Q: The target is a phage tail protein from Weeksellaceae: MAEKALYGLKTIKIGDVKNETDMPASLTEFKTYRDTFEMTEEEGSFTDEYCDQNDVPIVSFHEKGKRDIKVSTYDYSADFLKKIKGGTSLSNEWKEGDGELIFKALEITTDTGHVIKIPKTQVFARLNLKLKKKELALLEIVFKPLSKISIKEPV

The starting binder is a 70-residue minibinder: NEFIERARGLLNLIANMPASEELIEYLDNIMEQVRDRMREPGVTEEELREYRRLYRMARRQKEIFERQMQ

The two are predicted to dock like this:
């Protein structure tokens, strides 16, 4: 759990889901703002209340959708928007779809060399319209894991 | 020019969103950012043409949203 938020993002890649256990062979990197990377657990207090001494059903609560990975991007290309928001991409024009569900495999490499792999995530993207004088709005992307997260430490 | 490429993509995304006061205010902000960049020293004629195009795109989108919200 990265509560300190000291790990920086080096690369982030998405691919078409193969299954819930195996990463797909093809992954594509996309552009992000490194300072916007967050990996958080939903309801972190559940983790702090876990007790080894009891056979407690809190473990079952911990298994449900508790981790979000957030990044923001400047990549507004039609092809990329199709990948993360659905819809159609034709002649460099993106058109919004009908609210289809988007799933992607996710691979992240951190500045510390850790490799995070999630074979299946649900993807949500929205425009973050915080008004700043010299910055364009960012597309905020949230990945919600639907399969187990693996983290490989640097060699 | 990275700003031009990203602003163009952002305006295309905004054009596919429902109208709102927040988006109208943000389109004004984009127009201000474009104007400020047009005044920077060393701006090329090619960049100025692209900035004018971006400004018109943002203004046109604002007008569309304003009509939709009437």
């Amino acid at each position: 759990m990265a509560e300190k938020a000291l790990y920086g993002l080096k690369t982030i890649k998405i691919g078409d889901v193969k299954n819930e256990t195996d990463m797909p062979a093809s992954l594509t990197e996309f552009k992000t703002y490194r300072d916007t990377f967050e990996m958080t657990e939903e309801e972190g207090s559940f983790t702090d209340e876990y007790c080894d001494q009891n056979d407690v059903p809190i473990v079952s609560f911990h298994e449900k959708g508790k981790r979000d990975i957030k990044v923001s991007t400047y990549d507004y290309s039609a092809d990329f928007l199709k990948k993360i928001k659905g819809g159609t991409s034709l002649s460099n024009e993106w058109k919004e779809g009908d609210g289809e569900l988007i799933f992607k495999a996710l691979e992240i490499t951190t500045d510390t060399g850790h490799v995070i792999k999630i074979p299946k995530t649900q993807v949500f993207a929205r425009l973050n319209l915080k008004l700043k004088k010299k910055e364009l709005a960012l597309l905020e992307i949230v990945f919600k894991p639907l399969s187990k997260i693996s983290i490989k430490e640097p060699v | 020019n990275e700003f031009i490429e990203r602003a163009r993509g952002l305006l295309n995304l905004i054009a596919n969103m429902p109208a709102s006061e927040e988006l109208i205010e943000y389109l004004d902000n984009i127009m201000e950012q474009v104007r400020d960049r047009m005044r920077e020293p060393g701006v090329t004629e090619e960049e100025l043409r692209e900035y004018r195009r971006l400004y018109r795109m943002a203004r046109r989108q604002k007008e569309i949203f304003e009509r939709q919200m009437q």

Where do they meet?

A: The binder's first two helices cover a hydrophobic target surface that includes Y76, W94, L127, L129 and L136, beside the lysine-rich loop from K132 to E135. All structures and binding effects here are computed, not observed.

Q: The first round is R6->K/Q33->K. In helix 1, binder R6 rests on target Y74. In helix 2, Q33 touches target K133 and K134 and hydrogen-bonds to the backbone of K132 and E135. Is this a downgrade?

A: Yes, a predicted downgrade, with no reliable bound arrangement. Lysine may be a poor substitute for glutamine's amide, though either mutation could be responsible.

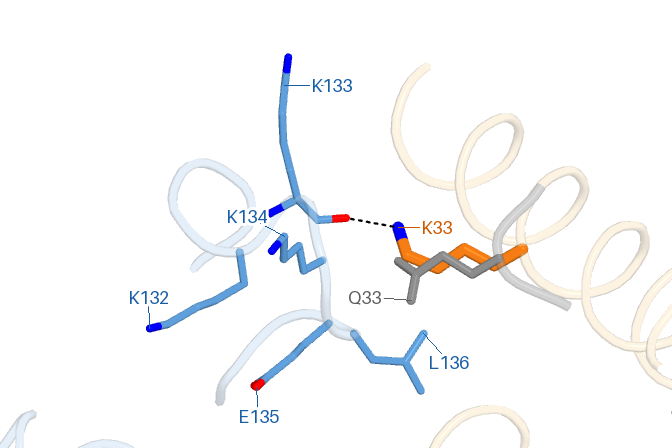
Q33->K beside target K132 to L136, with the old side chain gray, the new one orange and target residues blue. The close-ups each come from a single predicted structure, whose polar contacts are dashed; some don't hold up in repeat predictions, and the text doesn't count them.

Q: Binder F3 lies against target L136, and E22, in helix 2, against target L129. Does F3->I/E22->D loosen the hold?

A: Yes, the modelled hold is weaker, and the binder's placement is uncertain. Both side chains shrink and may reach their leucines less well.

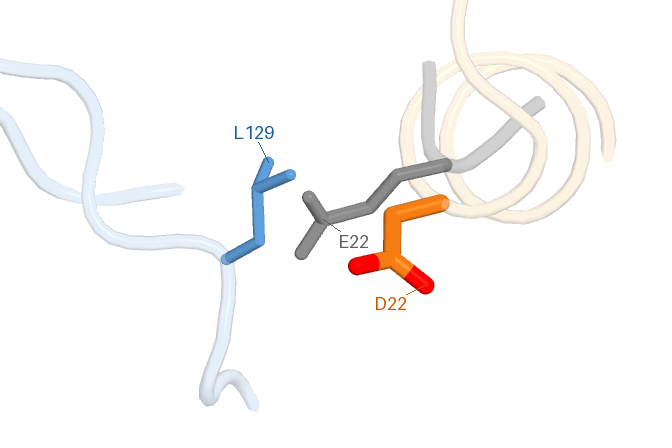
E22->D beside target L129.

Q: What is expected of F3->W/R6->A, at the helix 1 contacts with target L136 and Y74?

A: It is expected to enhance binding, and becomes the parent for further mutations. Both contacts persist, while binder E2 gains a salt bridge to target K31, N16 a hydrogen bond to the target E96 backbone, and Q33 contact with target E135. A larger ring and a smaller neighbour may together seat the helix better.

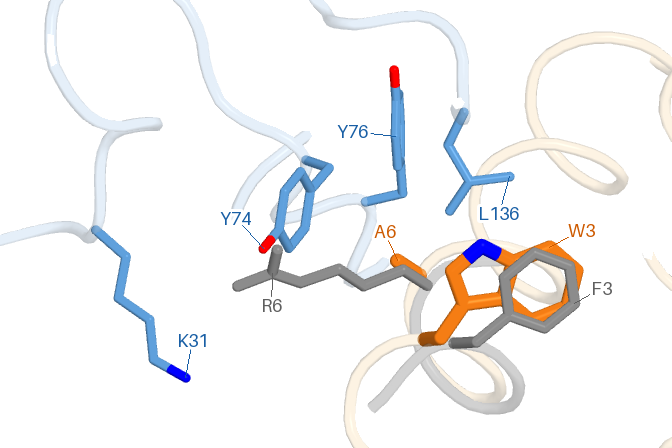
F3->W/R6->A with target K31, Y74, Y76 and L136.

Q: Binder W3 touches target L136, L13 sits among target Y76, K85, W94 and L127, and N16 bonds to the target backbone at W94 and E96. Is W3->E/L13->F/N16->E a step down?

A: Yes, a large predicted step down, without a dependable pose. Putting carboxylates against a leucine and near backbone carbonyls is plausibly costly.

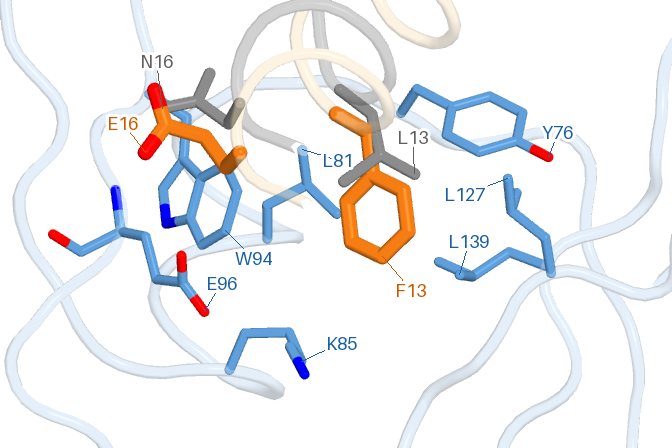
L13->F/N16->E with target Y76, K85, W94, E96 and L127.

Q: In helix 2, Y26 covers target L129, L131 and A137 and bonds to the A137 backbone, while binder Q33 bonds to the target E135 backbone. Does Y26->F/Q33->V weaken the grip?

A: Yes, the computed grip is far weaker, and no clear pose emerges. Neither new side chain can hydrogen-bond, which may explain it.

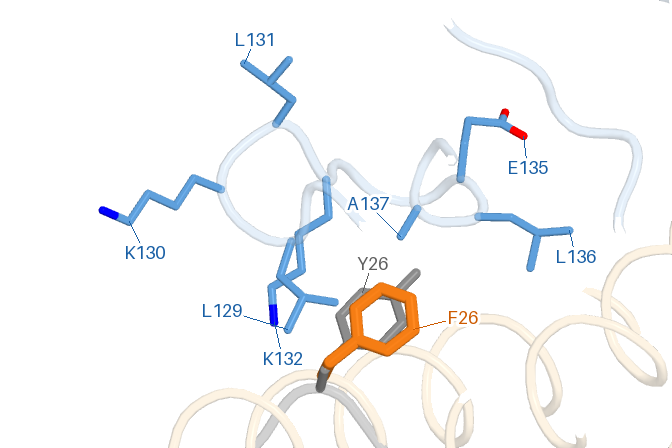
Y26->F with target L129, L131 and A137.

Q: What should Y26->E alone do, replacing that ring on target L129, L131 and A137?

A: It is expected to diminish binding, and leaves the docking unresolved. This parent may depend on the ring's packing.

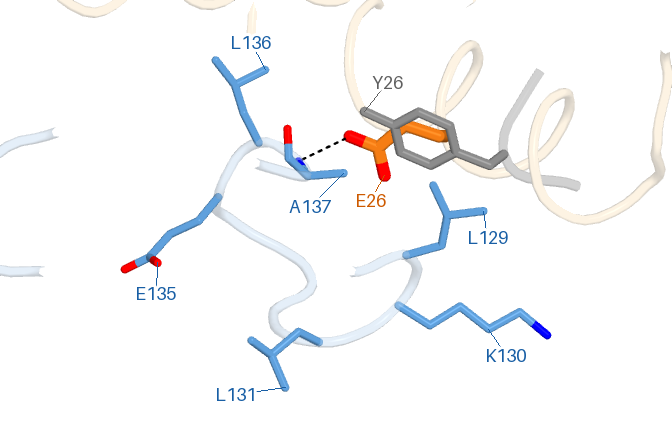
Y26->E with target L129, L131 and A137.

Q: Binder Q33 touches target K134 and E135, bonding to the latter's backbone. Is Q33->Y a downgrade?

A: Yes, a severe one in the prediction, with no trustworthy placement. A rigid ring may fit this loop less well than a flexible chain.

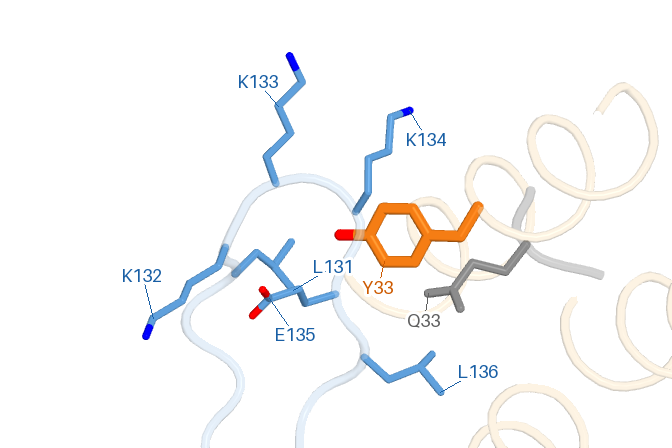
Q33->Y beside target L131 to L136.

Q: Does Y26->N, again replacing the ring that bonds to the target A137 backbone, reduce the hold?

A: Yes, the predicted hold is reduced, and the pose is unsettled. Asparagine can hydrogen-bond but is probably too short to stand in for tyrosine.

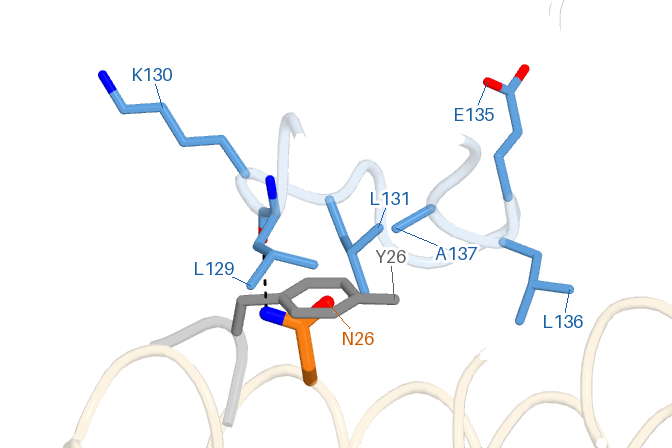
Y26->N with target L129, L131 and A137.

Q: Binder A7 sits against target L136, while E32 in helix 2 has no lasting contact. What is expected of A7->F/E32->W?

A: Binding is expected to fall sharply, with no well-defined complex. Phenylalanine may overfill alanine's space, though its effect is not separated from tryptophan's.

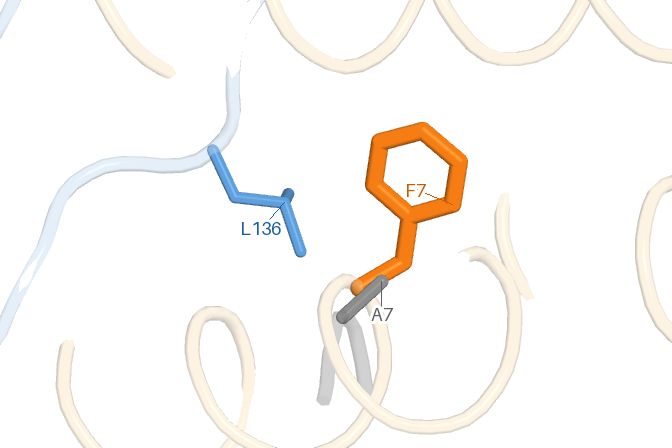
A7->F beside target L136, with the variant laid onto the parent's pose.

Q: Binder E5 has no steady partner, N16 bonds to target W94 and E96, and Q33 meets target K134 and E135. Is E5->G/N16->Q/Q33->M a step down?

A: No, a predicted step up, and the new parent. G5 remains free and Q16 keeps both backbone bonds. M33 gives up a hydrogen bond but adds target L136 to its contacts, and binder N12 gains a bond to the target W94 backbone. Flexible, nonpolar methionine may suit that leucine, but the three mutations share the credit.

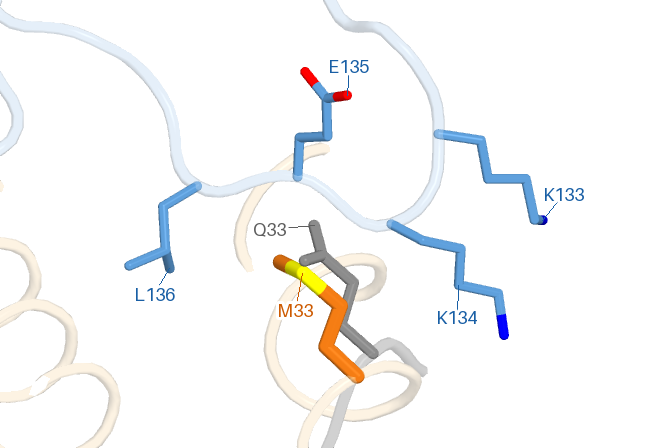
Q33->M beside target K133 to L136.

Q: Binder N12 now has that bond to target W94, and L23 rests on target L129. Does N12->I/L23->A loosen the hold?

A: Yes, the modelled hold is much looser, without a convincing pose. Isoleucine cannot make the side-chain bond, and alanine probably covers the leucine poorly.

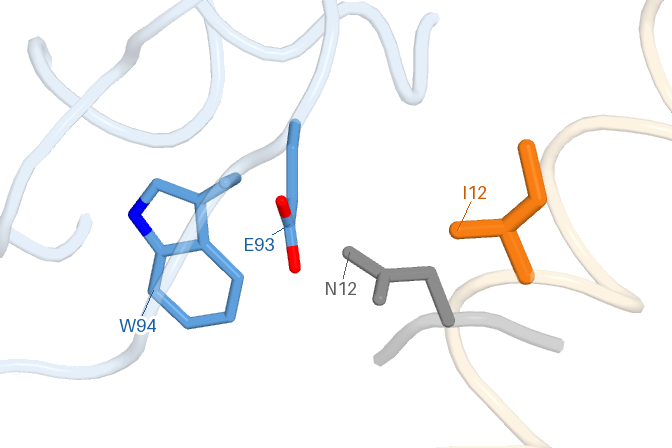
N12->I with target E93 and W94.

Q: Binder L10 nestles among target Y76, L127 and L136. What should L10->I do?

A: It is expected to diminish binding greatly. I10 trades target L127 for A137. Binder N12 loses its bond to target W94, and binder I14 and E22 lose target L127 and L129, respectively. Branching nearer the backbone seems to shift the wider interface.

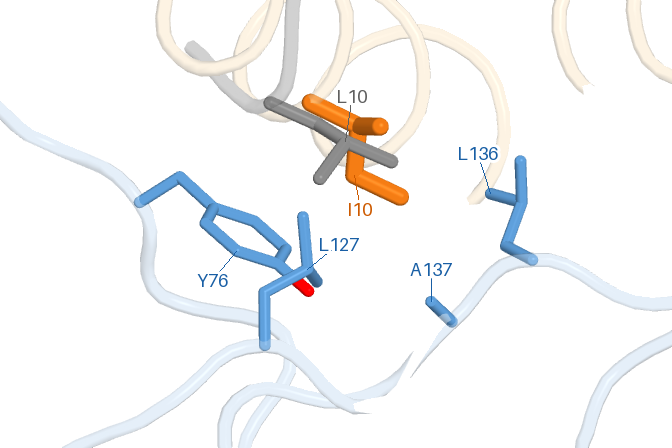
L10->I with target Y76, L127, L136 and A137.

Q: Is A7->L/L10->E a downgrade, changing that same leucine and the alanine on target L136?

A: Yes, a computed downgrade. L7 only grazes target L136. E10 touches target Y76 and L127 and hydrogen-bonds to the tyrosine, but binder Y26 loses a bond to the target E135 backbone. Burying a charge may cost more than the new bond repays.

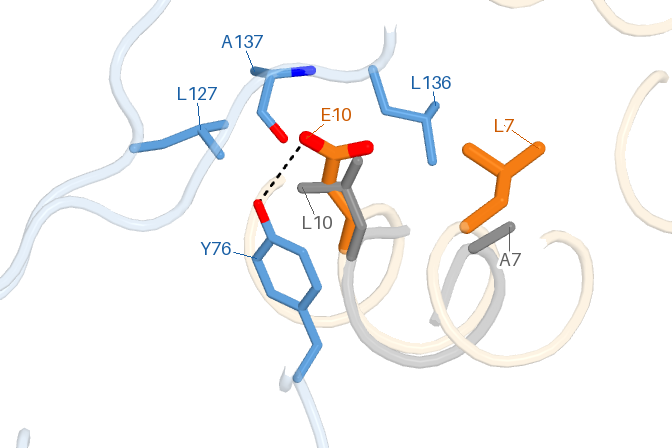
A7->L/L10->E with target Y76, L127, L136 and A137.

Q: Binder Q16 bonds to target W94 and E96, and M33 lies along target K134 to L136. Does Q16->K/M33->W weaken the grip?

A: Yes, the predicted grip is far weaker, with no settled docking. Losing the amide or adding a bulky ring at the loop could each contribute.

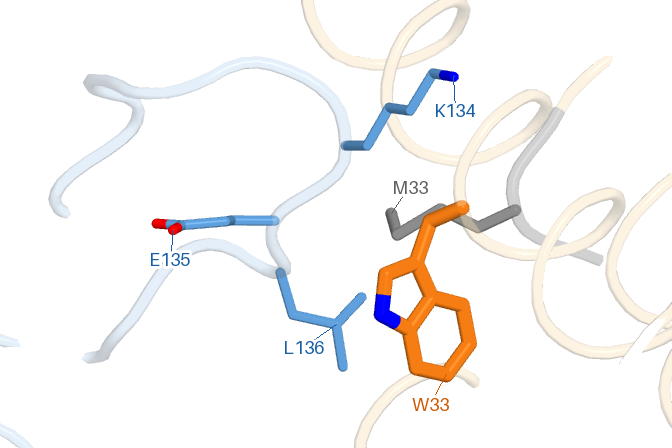
M33->W with target K134, E135 and L136.

Q: Binder Y26 now touches target L129, L131, L136 and A137, bonding to the E135 and A137 backbone. Binder Q61, in helix 3, has no steady contact. What is expected of Y26->E/Q61->T?

A: Enhanced binding is expected, and both mutations carry forward. E26 keeps target L129 and A137, including the A137 bond. Binder L13 loses target L127, but N29 gains bonds to the target backbone at K134 and E135. Since Y26->E hurt an earlier parent, context appears to matter: removing the ring may now let N29 approach the loop. A contribution from T61 cannot be excluded.

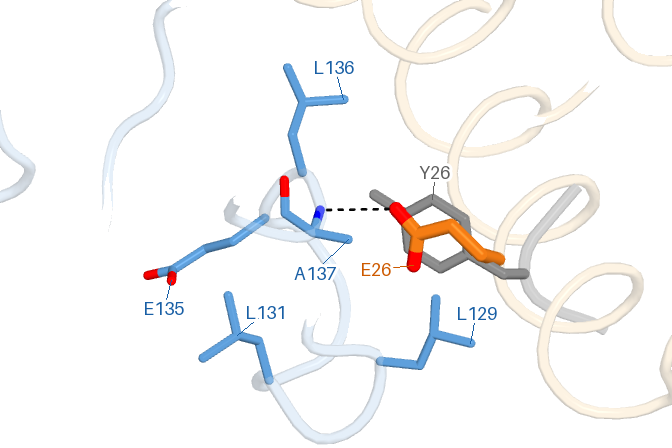
Y26->E with target L129, L131, E135 and A137.

Q: Is E26->Q, at that contact with target L129 and A137, a downgrade?

A: No, a predicted upgrade, which becomes the parent. Q26 bonds to the target L129 backbone instead. Binder N29 adds contact with target L131 and K133 and a bond to the K132 backbone. Unlike glutamate, glutamine can donate a hydrogen bond, which may favor this arrangement.

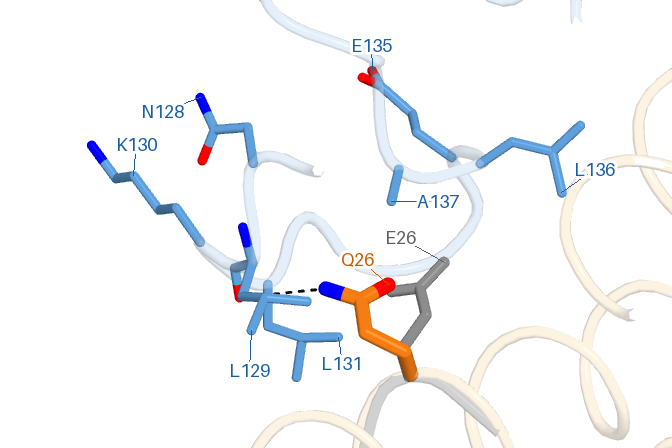
E26->Q with target L129, L131 and A137.

Q: Binder W3 rests on target L136, while loop residue P18 and helix 3 residue R56 lack steady partners. Does W3->F/P18->E/R56->N reduce the hold?

A: No, the modelled hold is about the same, so the parent stays. F3 still meets target L136 and the other two remain unengaged, suggesting either ring serves here.

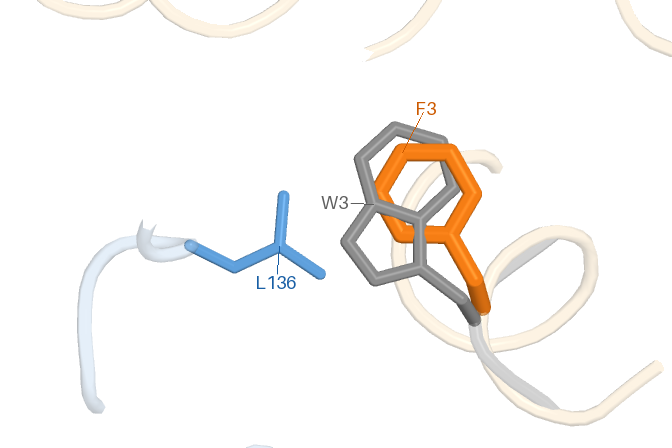
W3->F beside target L136.

Q: What should E22->D do by itself, at the contact with target L129?

A: Essentially no effect is expected, and the parent is kept. D22 retains the contact, so the extra length seems unnecessary in this design.

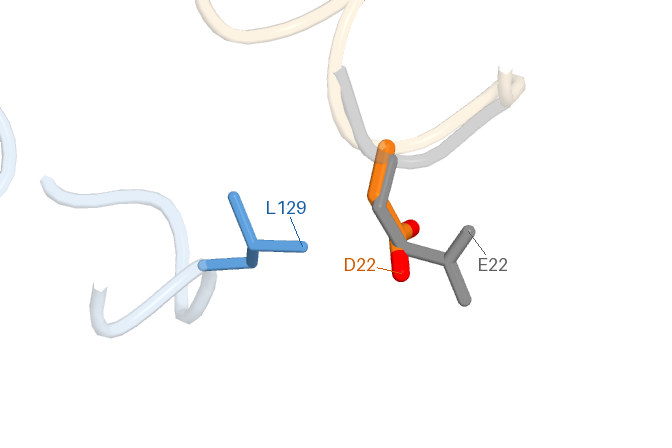
E22->D beside target L129.

Q: Binder W3 meets target L136, G9 brushes target Y76, and N29 bonds to the target backbone at K132, K134 and E135. Is W3->M/G9->Y/N29->Y a step down?

A: Yes, a large predicted drop, with no credible pose. Tyrosine probably cannot reproduce asparagine's bonding network, though the other mutations may also hurt.

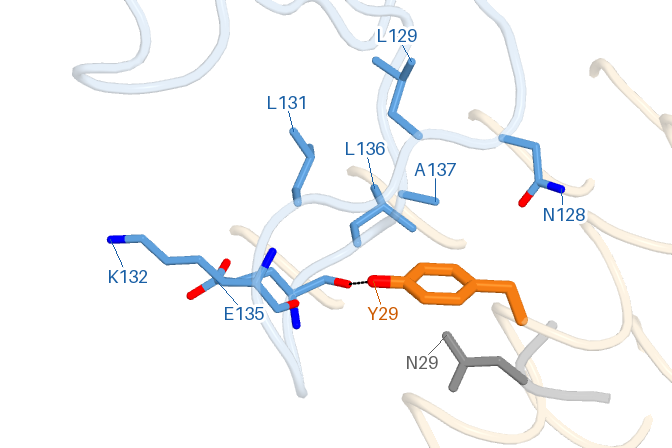
N29->Y with target L129, L131, K132 and E135.

Q: Which design comes out best?

A: The parent made by E26->Q: NEWIGAARGLLNLIAQMPASEELIEQLDNIMEMVRDRMREPGVTEEELREYRRLYRMARRTKEIFERQMQ

It carries F3->W/E5->G/R6->A/N16->Q/Y26->Q/Q33->M/Q61->T and is predicted to bind far better than the start, with a confidently modelled interface.

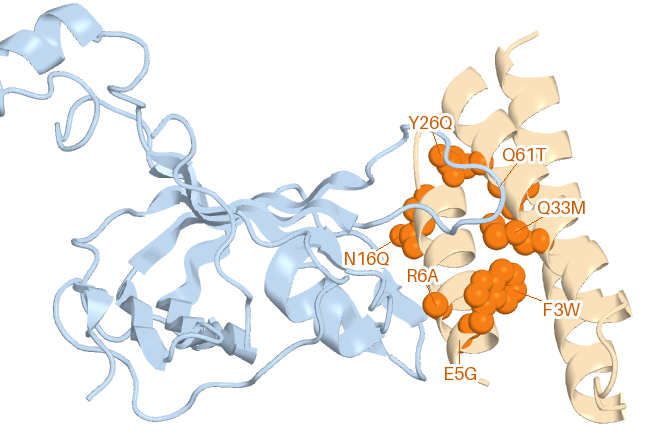
The final complex, with the target pale blue, the binder pale orange and side chains that differ from the start as orange spheres.

Q: What does this target want from a binder?

A: The predictions favor a hydrophobic centre: an aromatic at binder position 3 and a small A7 against target L136, leucine at 10, and binder L13, I14, M17 and L23 across target Y76, W94, L127 and L129.

Around it, they favor neutral amides that bond to the target backbone: binder N12 and Q16 near target W94, Q26 at target L129, and N29 at the lysine-rich loop, with flexible M33 alongside. Binder E2 and D36 add salt bridges to target K31 and K134.

They disfavor isoleucine at binder position 10 and tyrosine at 33. Less certainly, because the mutations come in combination, they disfavor bulk at 7, charge at 10 or 16, and a ring at 29. What suits position 26 appears to depend on the rest of the binder.